The target is a DUF493 domain-containing protein from Flavobacteriales.

Target sequence: MTSSQNSEEFYQRFLEKLKISHSWPGMYMFKFIMPTNSSYVDELILIFKDFDINISKKYSSNRKFLSISINIRLDLPEEVIKLYKKTRHFKGLIRL

Starting nanobody, numbered sequentially rather than by an antibody scheme: EVQLVESGGGLVQAGGSLRLSCVASGITVSKRQMAWYRQPPGNERDWVATIYKDKPYYADSVKGRFTVSRDNAKNTLYLQMNSLEPEDTATYYCWDNADDIWGQGTLVTVSS

Folding the sequences together gives this model.
Amino acid sequence: MTSSQNSEEFYQRFLEKLKISHSWPGMYMFKFIMPTNSSYVDELILIFKDFDINISKKYSSNRKFLSISINIRLDLPEEVIKLYKKTRHFKGLIRL
Amino acid sequence: EVQLVESGGGLVQAGGSLRLSCVASGITVSKRQMAWYRQPPGNERDWVATIYKDKPYYADSVKGRFTVSRDNAKNTLYLQMNSLEPEDTATYYCWDNADDIWGQGTLVTVSS
């Protein structure tokens, strides 16, 4: 049994939505939620540094969670999918 | 076709040193964000070090002991590992961020 087929179906549907909801080339915003003390924050941000990005960070009101928003210029919607796939191993990461 | 081939792993006593190499083909290492990851036996893959625009970045667990570097003439990424501890035992992987390409890994075993 493998979850890769379900993941591929999800990404294909997401790709189709990206094609109609955004202009390409264009700007896309990744929004990530994680526990405030997550050890992988620097690693996560480095994944995106090959691109022209703007990053903002916000804490939840009780400071238990950190929100990271990454505005990024991408040429193709497939690049969004590739970037999300690189983040699959981060424990406790919520991708909005 | 992009290929990354790690080498230099082996058995080493605690306190010892080892240098890992990652020879790349199909990309120019000096133009890429490149990284080392490691997977301890029975555990998840952990980030070790990244080199980006000649600036190194390190996980807290290896700072001061490990150095990432590259040799542009040989198109090779290096990881110099000093003051090795048994907890450094893992398979070490080279990674190219842009294409999300991994090497096959090289095993490092640190004995006490």
């Amino acid at each position: 049994m493998t979850s890769s087929q379900n993941s591929e179906e999800f990404y294909q549907r997401f790709l189709e939505k990206l094609k109609i909801s955004h202009s390409w080339p264009g700007m896309y915003m990744f929004k990530f939620i994680m526990p405030t003390n997550s050890s992988y924050v620097d690693e996560l941000i480095l994944i995106f540094k090959d691109f022209d990005i703007n990053i903002s960070k916000k804490y939840s009101s009780n400071r238990k969670f950190l929100s990271i928003s990454i505005n990024i210029r991408l040429d193709l919607p497939e690049e969004v999918i590739k970037l999300y796939k690189k983040t699959r191993h981060f424990k406790g990461l919520i991708r909005l | 076709e992009v290929q990354l081939v790690e080498s230099g792993g082996g058995l080493v006593q605690a306190g010892g040193s080892l240098r890992l190499s990652c020879v790349a083909s199909g990309i120019t290492v000096s133009k890429r964000q490149m990284a080392w990851y490691r997977q301890p036996p029975g555990n998840e893959r952990d980030w070790v070090a990244t080199i980006y625009k000649d600036k190194p970045y390190y996980a807290d667990s290896v700072k001061g002991r490990f150095t990432v570097s590259r040799d542009n003439a040989k198109n090779t990424l290096y990881l110099q590992m000093n003051s090795l501890e048994p907890e450094d035992t893992a398979t070490y992987y080279c990674w190219d961020n842009a294409d999300d390409i991994w090497g096959q890994g090289t095993l490092v075993t640190v004995s006490s």

All structures and binding outcomes here are computed predictions, and none has been measured in an experiment.

Is binding lost with D54G, which replaces a CDR2 aspartate of the binder that has no steady contact with the target?

Prediction: No, it is preserved. Gly54 makes no steady contact either, so the side chain probably contributes little. The starting nanobody remains the best design so far.

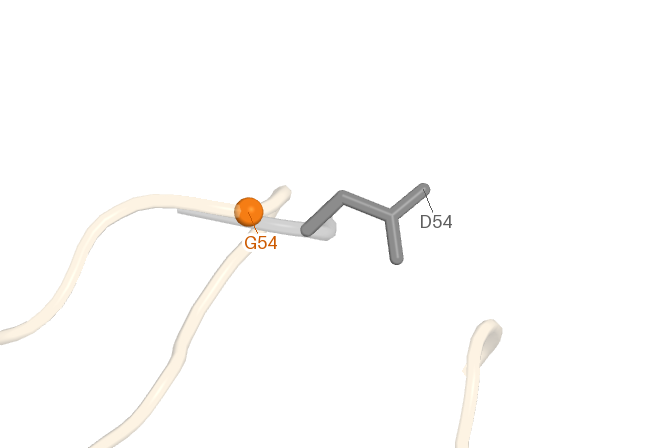
D54G, with the old side chain in gray and the new residue in orange; target residues, blue in these close-ups, are too distant to be drawn here. Throughout, dashed lines are the polar contacts of just the one model drawn; only those that persist from model to model count as bonds in the text.

What does Y57N do to the interaction, given that the binder's Tyr57, in CDR2, rests against Leu46 in a target helix?

Prediction: It loosens the interaction greatly. The design has no reliable docked position and is set aside. Asparagine is short and polar, and probably cannot cover the leucine as a broad aromatic ring does.

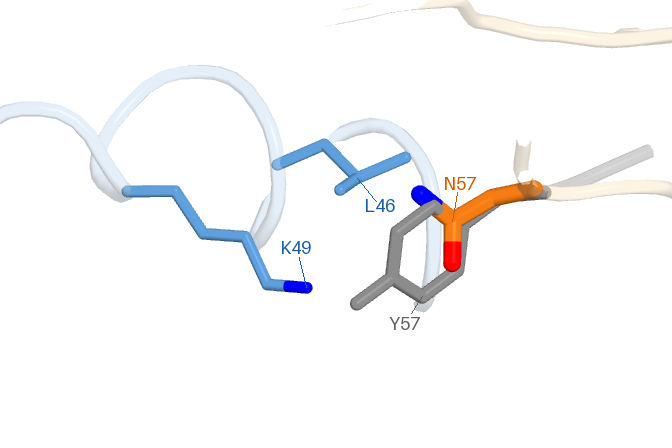
Y57N beside the target's Leu46 and Lys49.

Does the T50L variant bind less well than the best design so far? The binder's Thr50, also in CDR2, touches the target's Leu46.

Prediction: Yes, far less well, and the model cannot place it with confidence. Leucine might seem a natural partner for another leucine, but this spot may need the compact shape or the hydroxyl of threonine. The replacement is dropped.

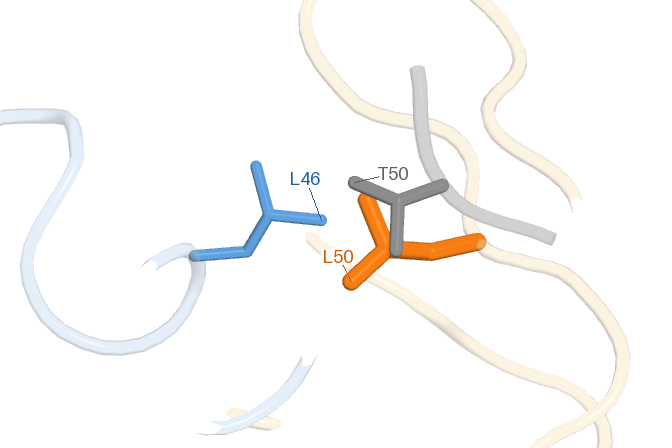
T50L beside the target's Leu46.

Does Y52A tighten or loosen the modelled complex? The binder's Tyr52, in CDR2, lies against the target's Lys49 and hydrogen-bonds to its backbone.

Prediction: It loosens the complex, leaving the binding arrangement uncertain. Alanine has neither the ring nor the hydroxyl, so it presumably gives up both the packing and the hydrogen bond. Tyr52 stays.

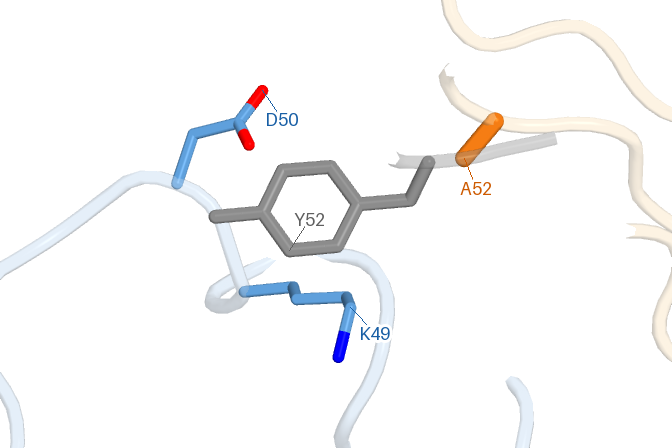
Y52A with the target's Lys49 and Asp50.

Would N97W help or hurt? The binder's Asn97, in CDR3, touches the target's Ile47 and hydrogen-bonds to that residue's backbone and to Asp50 and Lys86. Its own backbone also bonds to Lys86.

Prediction: It would hurt a great deal. No dependable complex emerges, and the design is discarded. The position lies between helical segments of the target, where a large, rigid indole may not fit.

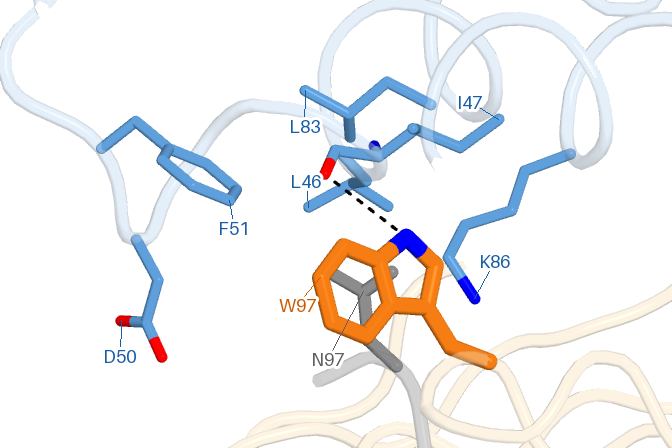
N97W among the target's Leu46, Ile47, Asp50, Phe51, Leu83 and Lys86.

Does N97R weaken or strengthen the binder's grip, with arginine replacing that same asparagine next to the target's Ile47, Asp50 and Lys86?

Prediction: It weakens the grip, though less severely than tryptophan, and the docking is again uncertain. Arginine could in principle pair with Asp50, but it is long and would bring positive charge close to Lys86. Size or charge may be the obstacle, and the replacement is not kept.

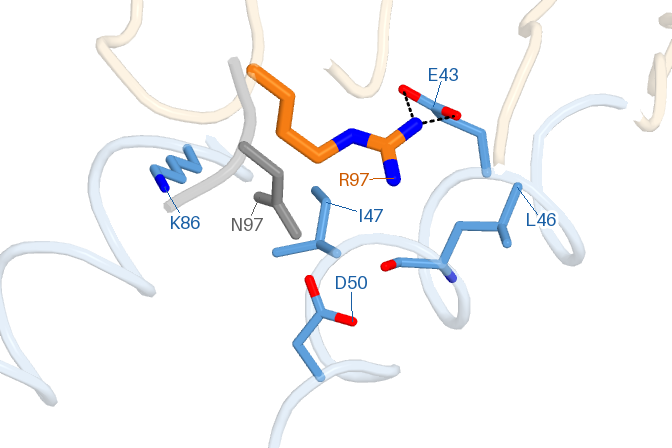
N97R among the target's Glu43, Leu46, Ile47, Asp50 and Lys86.

Is binding lost with D100W, which replaces a CDR3 aspartate of the binder lying against the target's Lys86?

Prediction: Yes, binding declines sharply, with no trustworthy placement on the target. This part of the target is rich in lysine and arginine, so a small acidic residue probably suits it better than a bulky neutral one. Asp100 is retained.

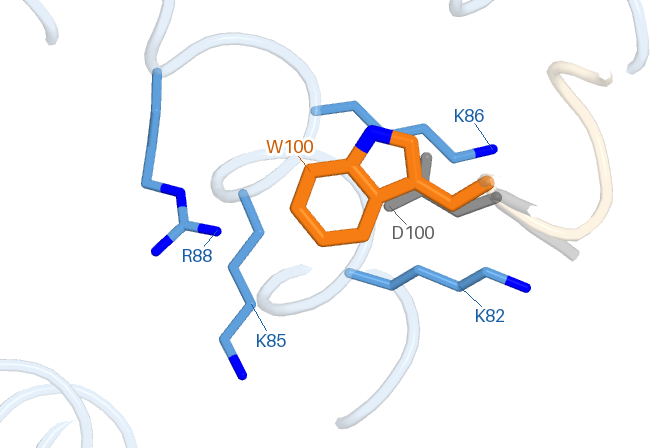
D100W near the target's Lys82, Lys85, Lys86 and Arg88.

What does Y57E do to the interaction, putting glutamate where the binder's tyrosine meets the target's Leu46?

Prediction: It loosens the interaction greatly, and the model finds no convincing fit. A carboxylate is a poor cover for leucine, and any attraction to the target's nearby Lys49 apparently fails to compensate. The design is set aside.

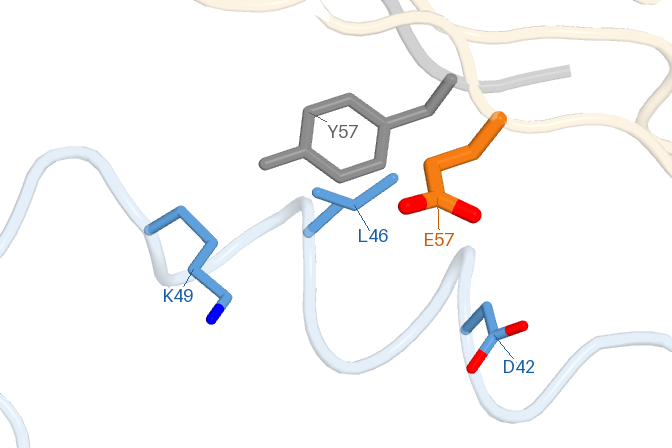
Y57E with the target's Asp42, Leu46 and Lys49.

Does the Y57S variant, with serine in place of the binder's ring against the target's Leu46, bind less well than the best design so far?

Prediction: Yes, far less well. Its position on the target is unresolved, and it is dropped. Serine keeps a hydroxyl but has little reach or nonpolar surface, which suggests that a hydroxyl alone cannot stand in for tyrosine.

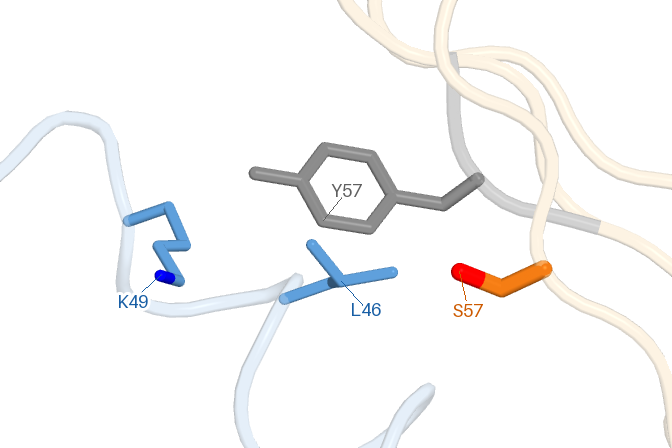
Y57S beside the target's Leu46 and Lys49.

Does T50P tighten or loosen the modelled complex, with proline replacing the binder's threonine against the target's Leu46?

Prediction: It loosens the complex severely, and no reliable arrangement is found. Proline removes a backbone NH and may distort the strand leading into the CDR2 loop. Like leucine, it also lacks threonine's hydroxyl and branching next to the backbone. The starting nanobody is still the best design so far.

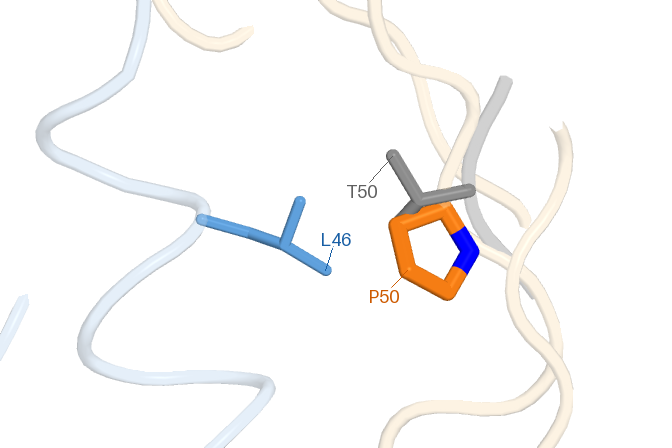
T50P, laid onto the earlier design's pose, beside the target's Leu46.

Would D99S help or hurt? The binder's Asp99, in CDR3, only grazes the target's Lys82.

Prediction: It would help. Ser99 has no steady contact with the target, so the contacts do not explain the gain, although an effect on the loop's shape is possible. The design with D99S becomes the best design so far.

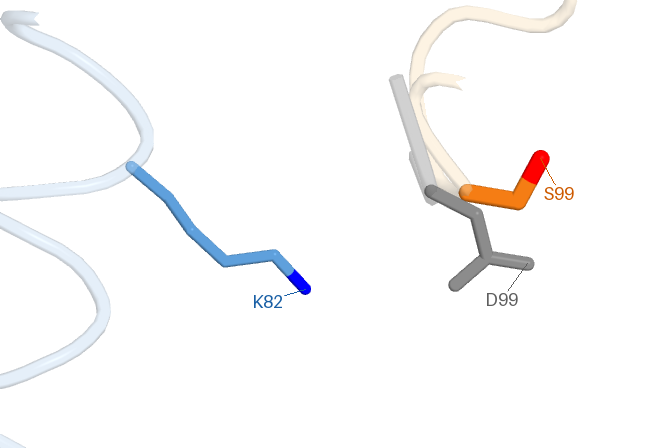
D99S near the target's Lys82.

Does N97I weaken or strengthen the grip? It replaces the binder's asparagine that touches the target's Ile47 and hydrogen-bonds to the Ile47 backbone, Asp50 and Lys86.

Prediction: It strengthens the grip. Ile97 keeps only the bond from its backbone to the target's Lys86, and the binder's Tyr52 loses its bond to the backbone of Lys49. In the binder's framework, however, Tyr37 now touches and hydrogen-bonds to the target's His89, while Trp47 meets the target's Tyr40.

A medium-sized nonpolar residue may let the whole binder settle more favorably, where the larger tryptophan and arginine could not. Asparagine's side-chain hydrogen bonds appear dispensable. N97I is carried forward with D99S.

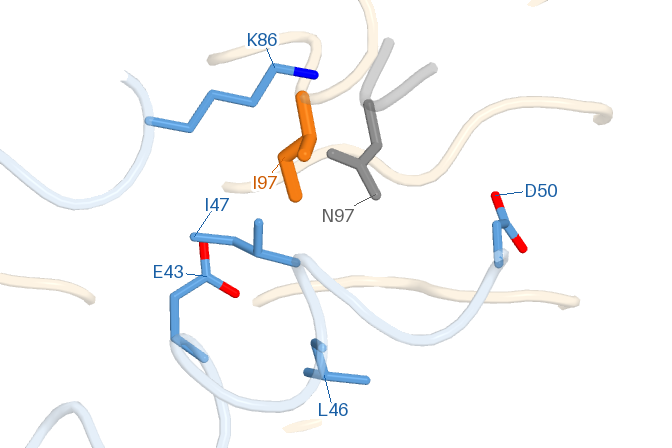
N97I among the target's Glu43, Leu46, Ile47, Asp50 and Lys86.

Is binding lost with T28D, at a CDR1 threonine of the binder that makes no steady contact with the target?

Prediction: No, it is preserved. Asp28 also stays clear of the target, probably too far away for its charge to matter. The replacement is not adopted.

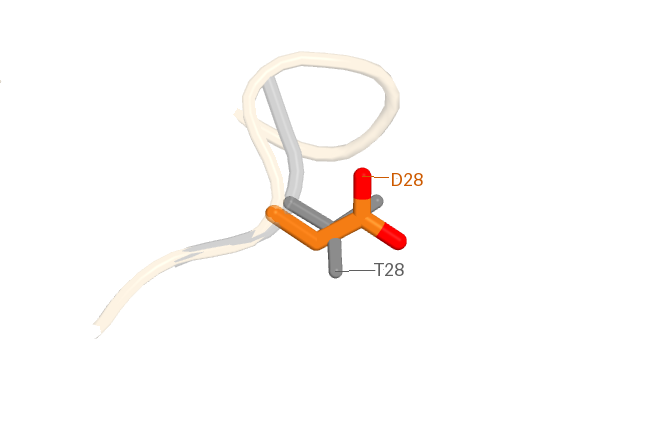
T28D, with no target residue close enough to be drawn.

What does Y52R do to the interaction? In the best design so far, the binder's Tyr52 lies against the target's Leu46, Lys49 and Asp50, and hydrogen-bonds to Asp50.

Prediction: It loosens the interaction greatly, leaving no credible docked structure. Arginine offers a charge partner for Asp50 but could be repelled by Lys49. Since alanine also fares poorly, the tyrosine's ring and hydroxyl seem to matter more than length alone. Tyr52 is kept.

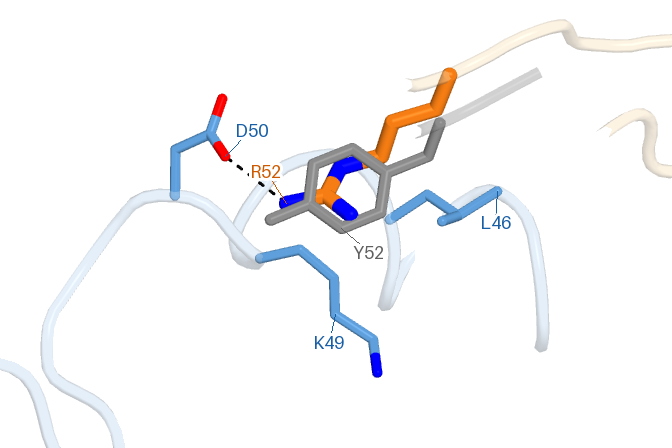
Y52R with the target's Leu46, Lys49 and Asp50.

Does the Y57H variant, which puts a different ring where the binder's tyrosine touches the target's Leu46, bind less well than the best design so far?

Prediction: Yes, far less well, and the model cannot settle on a placement. Histidine is aromatic, but smaller and more polar than tyrosine. Together with asparagine, glutamate and serine, it points to a need for a broad, largely nonpolar surface here. The design is discarded.

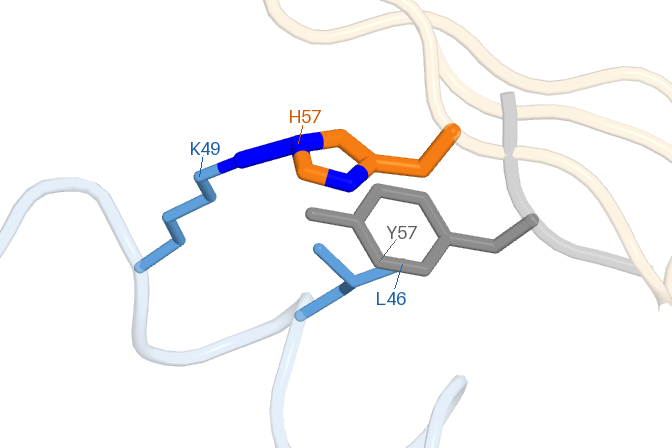
Y57H beside the target's Leu46 and Lys49.

Does I97L tighten or loosen the modelled complex? The binder's Ile97 engages the target only through a hydrogen bond from its backbone to Lys86.

Prediction: It tightens the complex. Leu97 keeps that bond and also nestles against the target's Ile47 and Lys86, while the binder's Tyr37 gains contact with the target's Phe90. Leucine is the same size as isoleucine but branches farther from the backbone, which probably helps it reach Ile47 and the nonpolar stem of the lysine. The best design so far now carries Leu97 and Ser99.

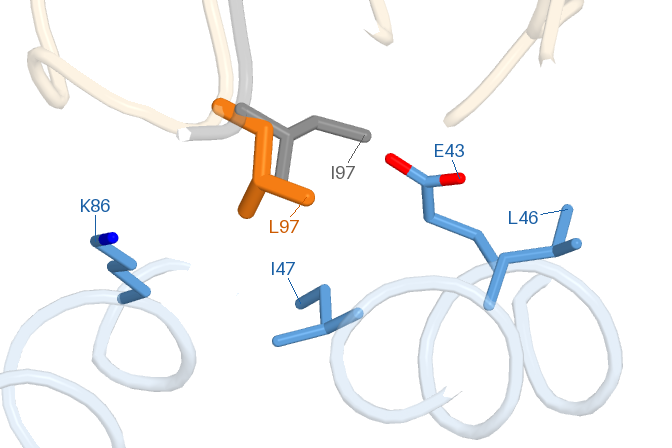
I97L among the target's Glu43, Leu46, Ile47 and Lys86.

Would W95F help or hurt? The binder's Trp95, in CDR3, sits against the target's Ile47, Lys86 and His89.

Prediction: It would hurt a great deal, and the resulting complex is too uncertain to read contacts from. Phenylalanine is still aromatic, but its smaller ring probably cannot span the surface that the indole covers. Trp95 stays.

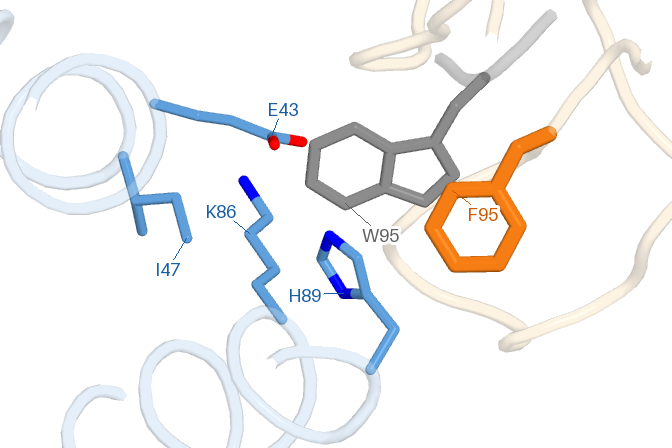
W95F among the target's Glu43, Ile47, Lys86 and His89.

Does A59M weaken or strengthen the grip, lengthening a CDR2 residue of the binder that just brushes Ser39 in a target loop?

Prediction: Neither, the grip is essentially unchanged. Met59 also only brushes Ser39. The binder's Trp47 gains contact with that serine, while its Tyr37 loses packing against the target's Glu43 and its Leu97 against Lys86. At the rim of the interface, the longer side chain seems to find little to hold. It is not carried forward.

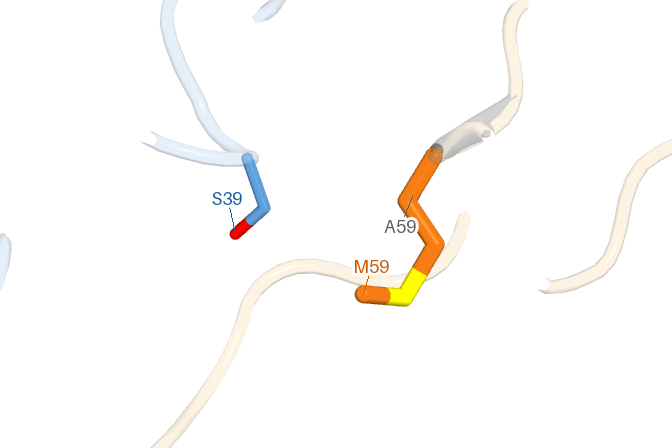
A59M near the target's Ser39.

Is binding lost with T28D now that the binder carries Leu97? Its Thr28 still has no steady contact with the target.

Prediction: No, it is preserved, and Asp28 again stays clear. Elsewhere, the binder's Asp46 forms a salt bridge with the target's Lys91, and its Trp47 touches the target's Ser39. These distant changes bring no clear computed gain and may be small variations in the modelled fit. The replacement is not kept.

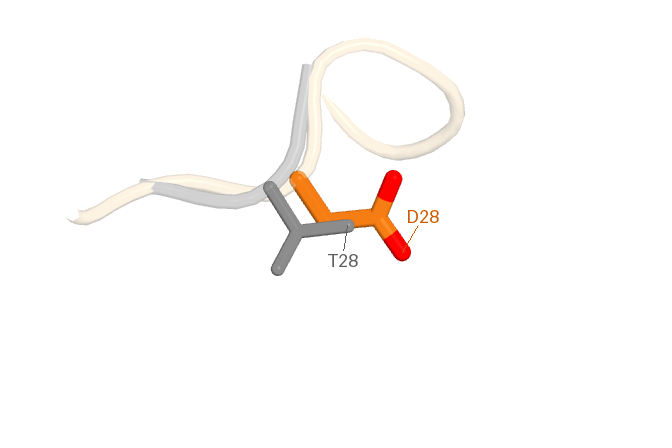
T28D, with no target residue near enough to appear.

The best design overall carries N97L, reached by way of isoleucine, and D99S. It is predicted to bind far better than the starting nanobody, and its interface is modelled with confidence.

Final sequence: EVQLVESGGGLVQAGGSLRLSCVASGITVSKRQMAWYRQPPGNERDWVATIYKDKPYYADSVKGRFTVSRDNAKNTLYLQMNSLEPEDTATYYCWDLASDIWGQGTLVTVSS

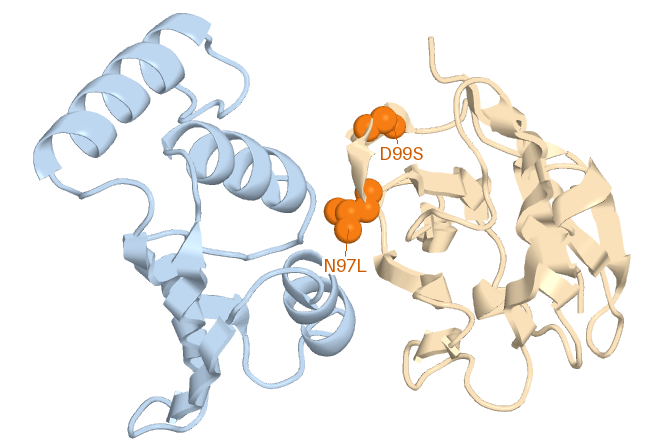
The whole final complex, with the target in pale blue, the binder in pale orange and the side chains that differ from the start as orange spheres.

The predictions favor a binder that covers the target's helical Leu46 and Ile47 and reaches across to Lys86 and His89. Around Leu46, they favor keeping the binder's compact Thr50, which also hydrogen-bonds to the target's Glu43, and the broad rings of Tyr52 and Tyr57, with Tyr52 bonding to the target's Asp50. Against Ile47 and Lys86, they favor the full indole of the binder's Trp95 and a medium-sized aliphatic residue at 97, leucine being the best tried. Serine is preferred to aspartate at binder position 99, for unclear reasons, while the small, acidic Asp100 suits the basic patch and forms a salt bridge with the target's Arg88.

Other modelled contacts were not tested by replacement. The binder's Gln33 bonds to the backbone of the target's Leu46, and the backbone of its Ala98 to Lys86. From the framework, Tyr37 bonds to the target's Glu43 and His89, Trp47 lies against Tyr40, Asp42 and Glu43, Glu44 meets Lys91, and Trp102 touches His89.

The replacements tried at binder positions 28, 54 and 59 make little computed difference. What the predictions advise against is smaller or more polar residues at 57, alanine or arginine at 52, leucine or proline at 50, a smaller ring at 95, tryptophan or arginine at 97, and tryptophan at 100.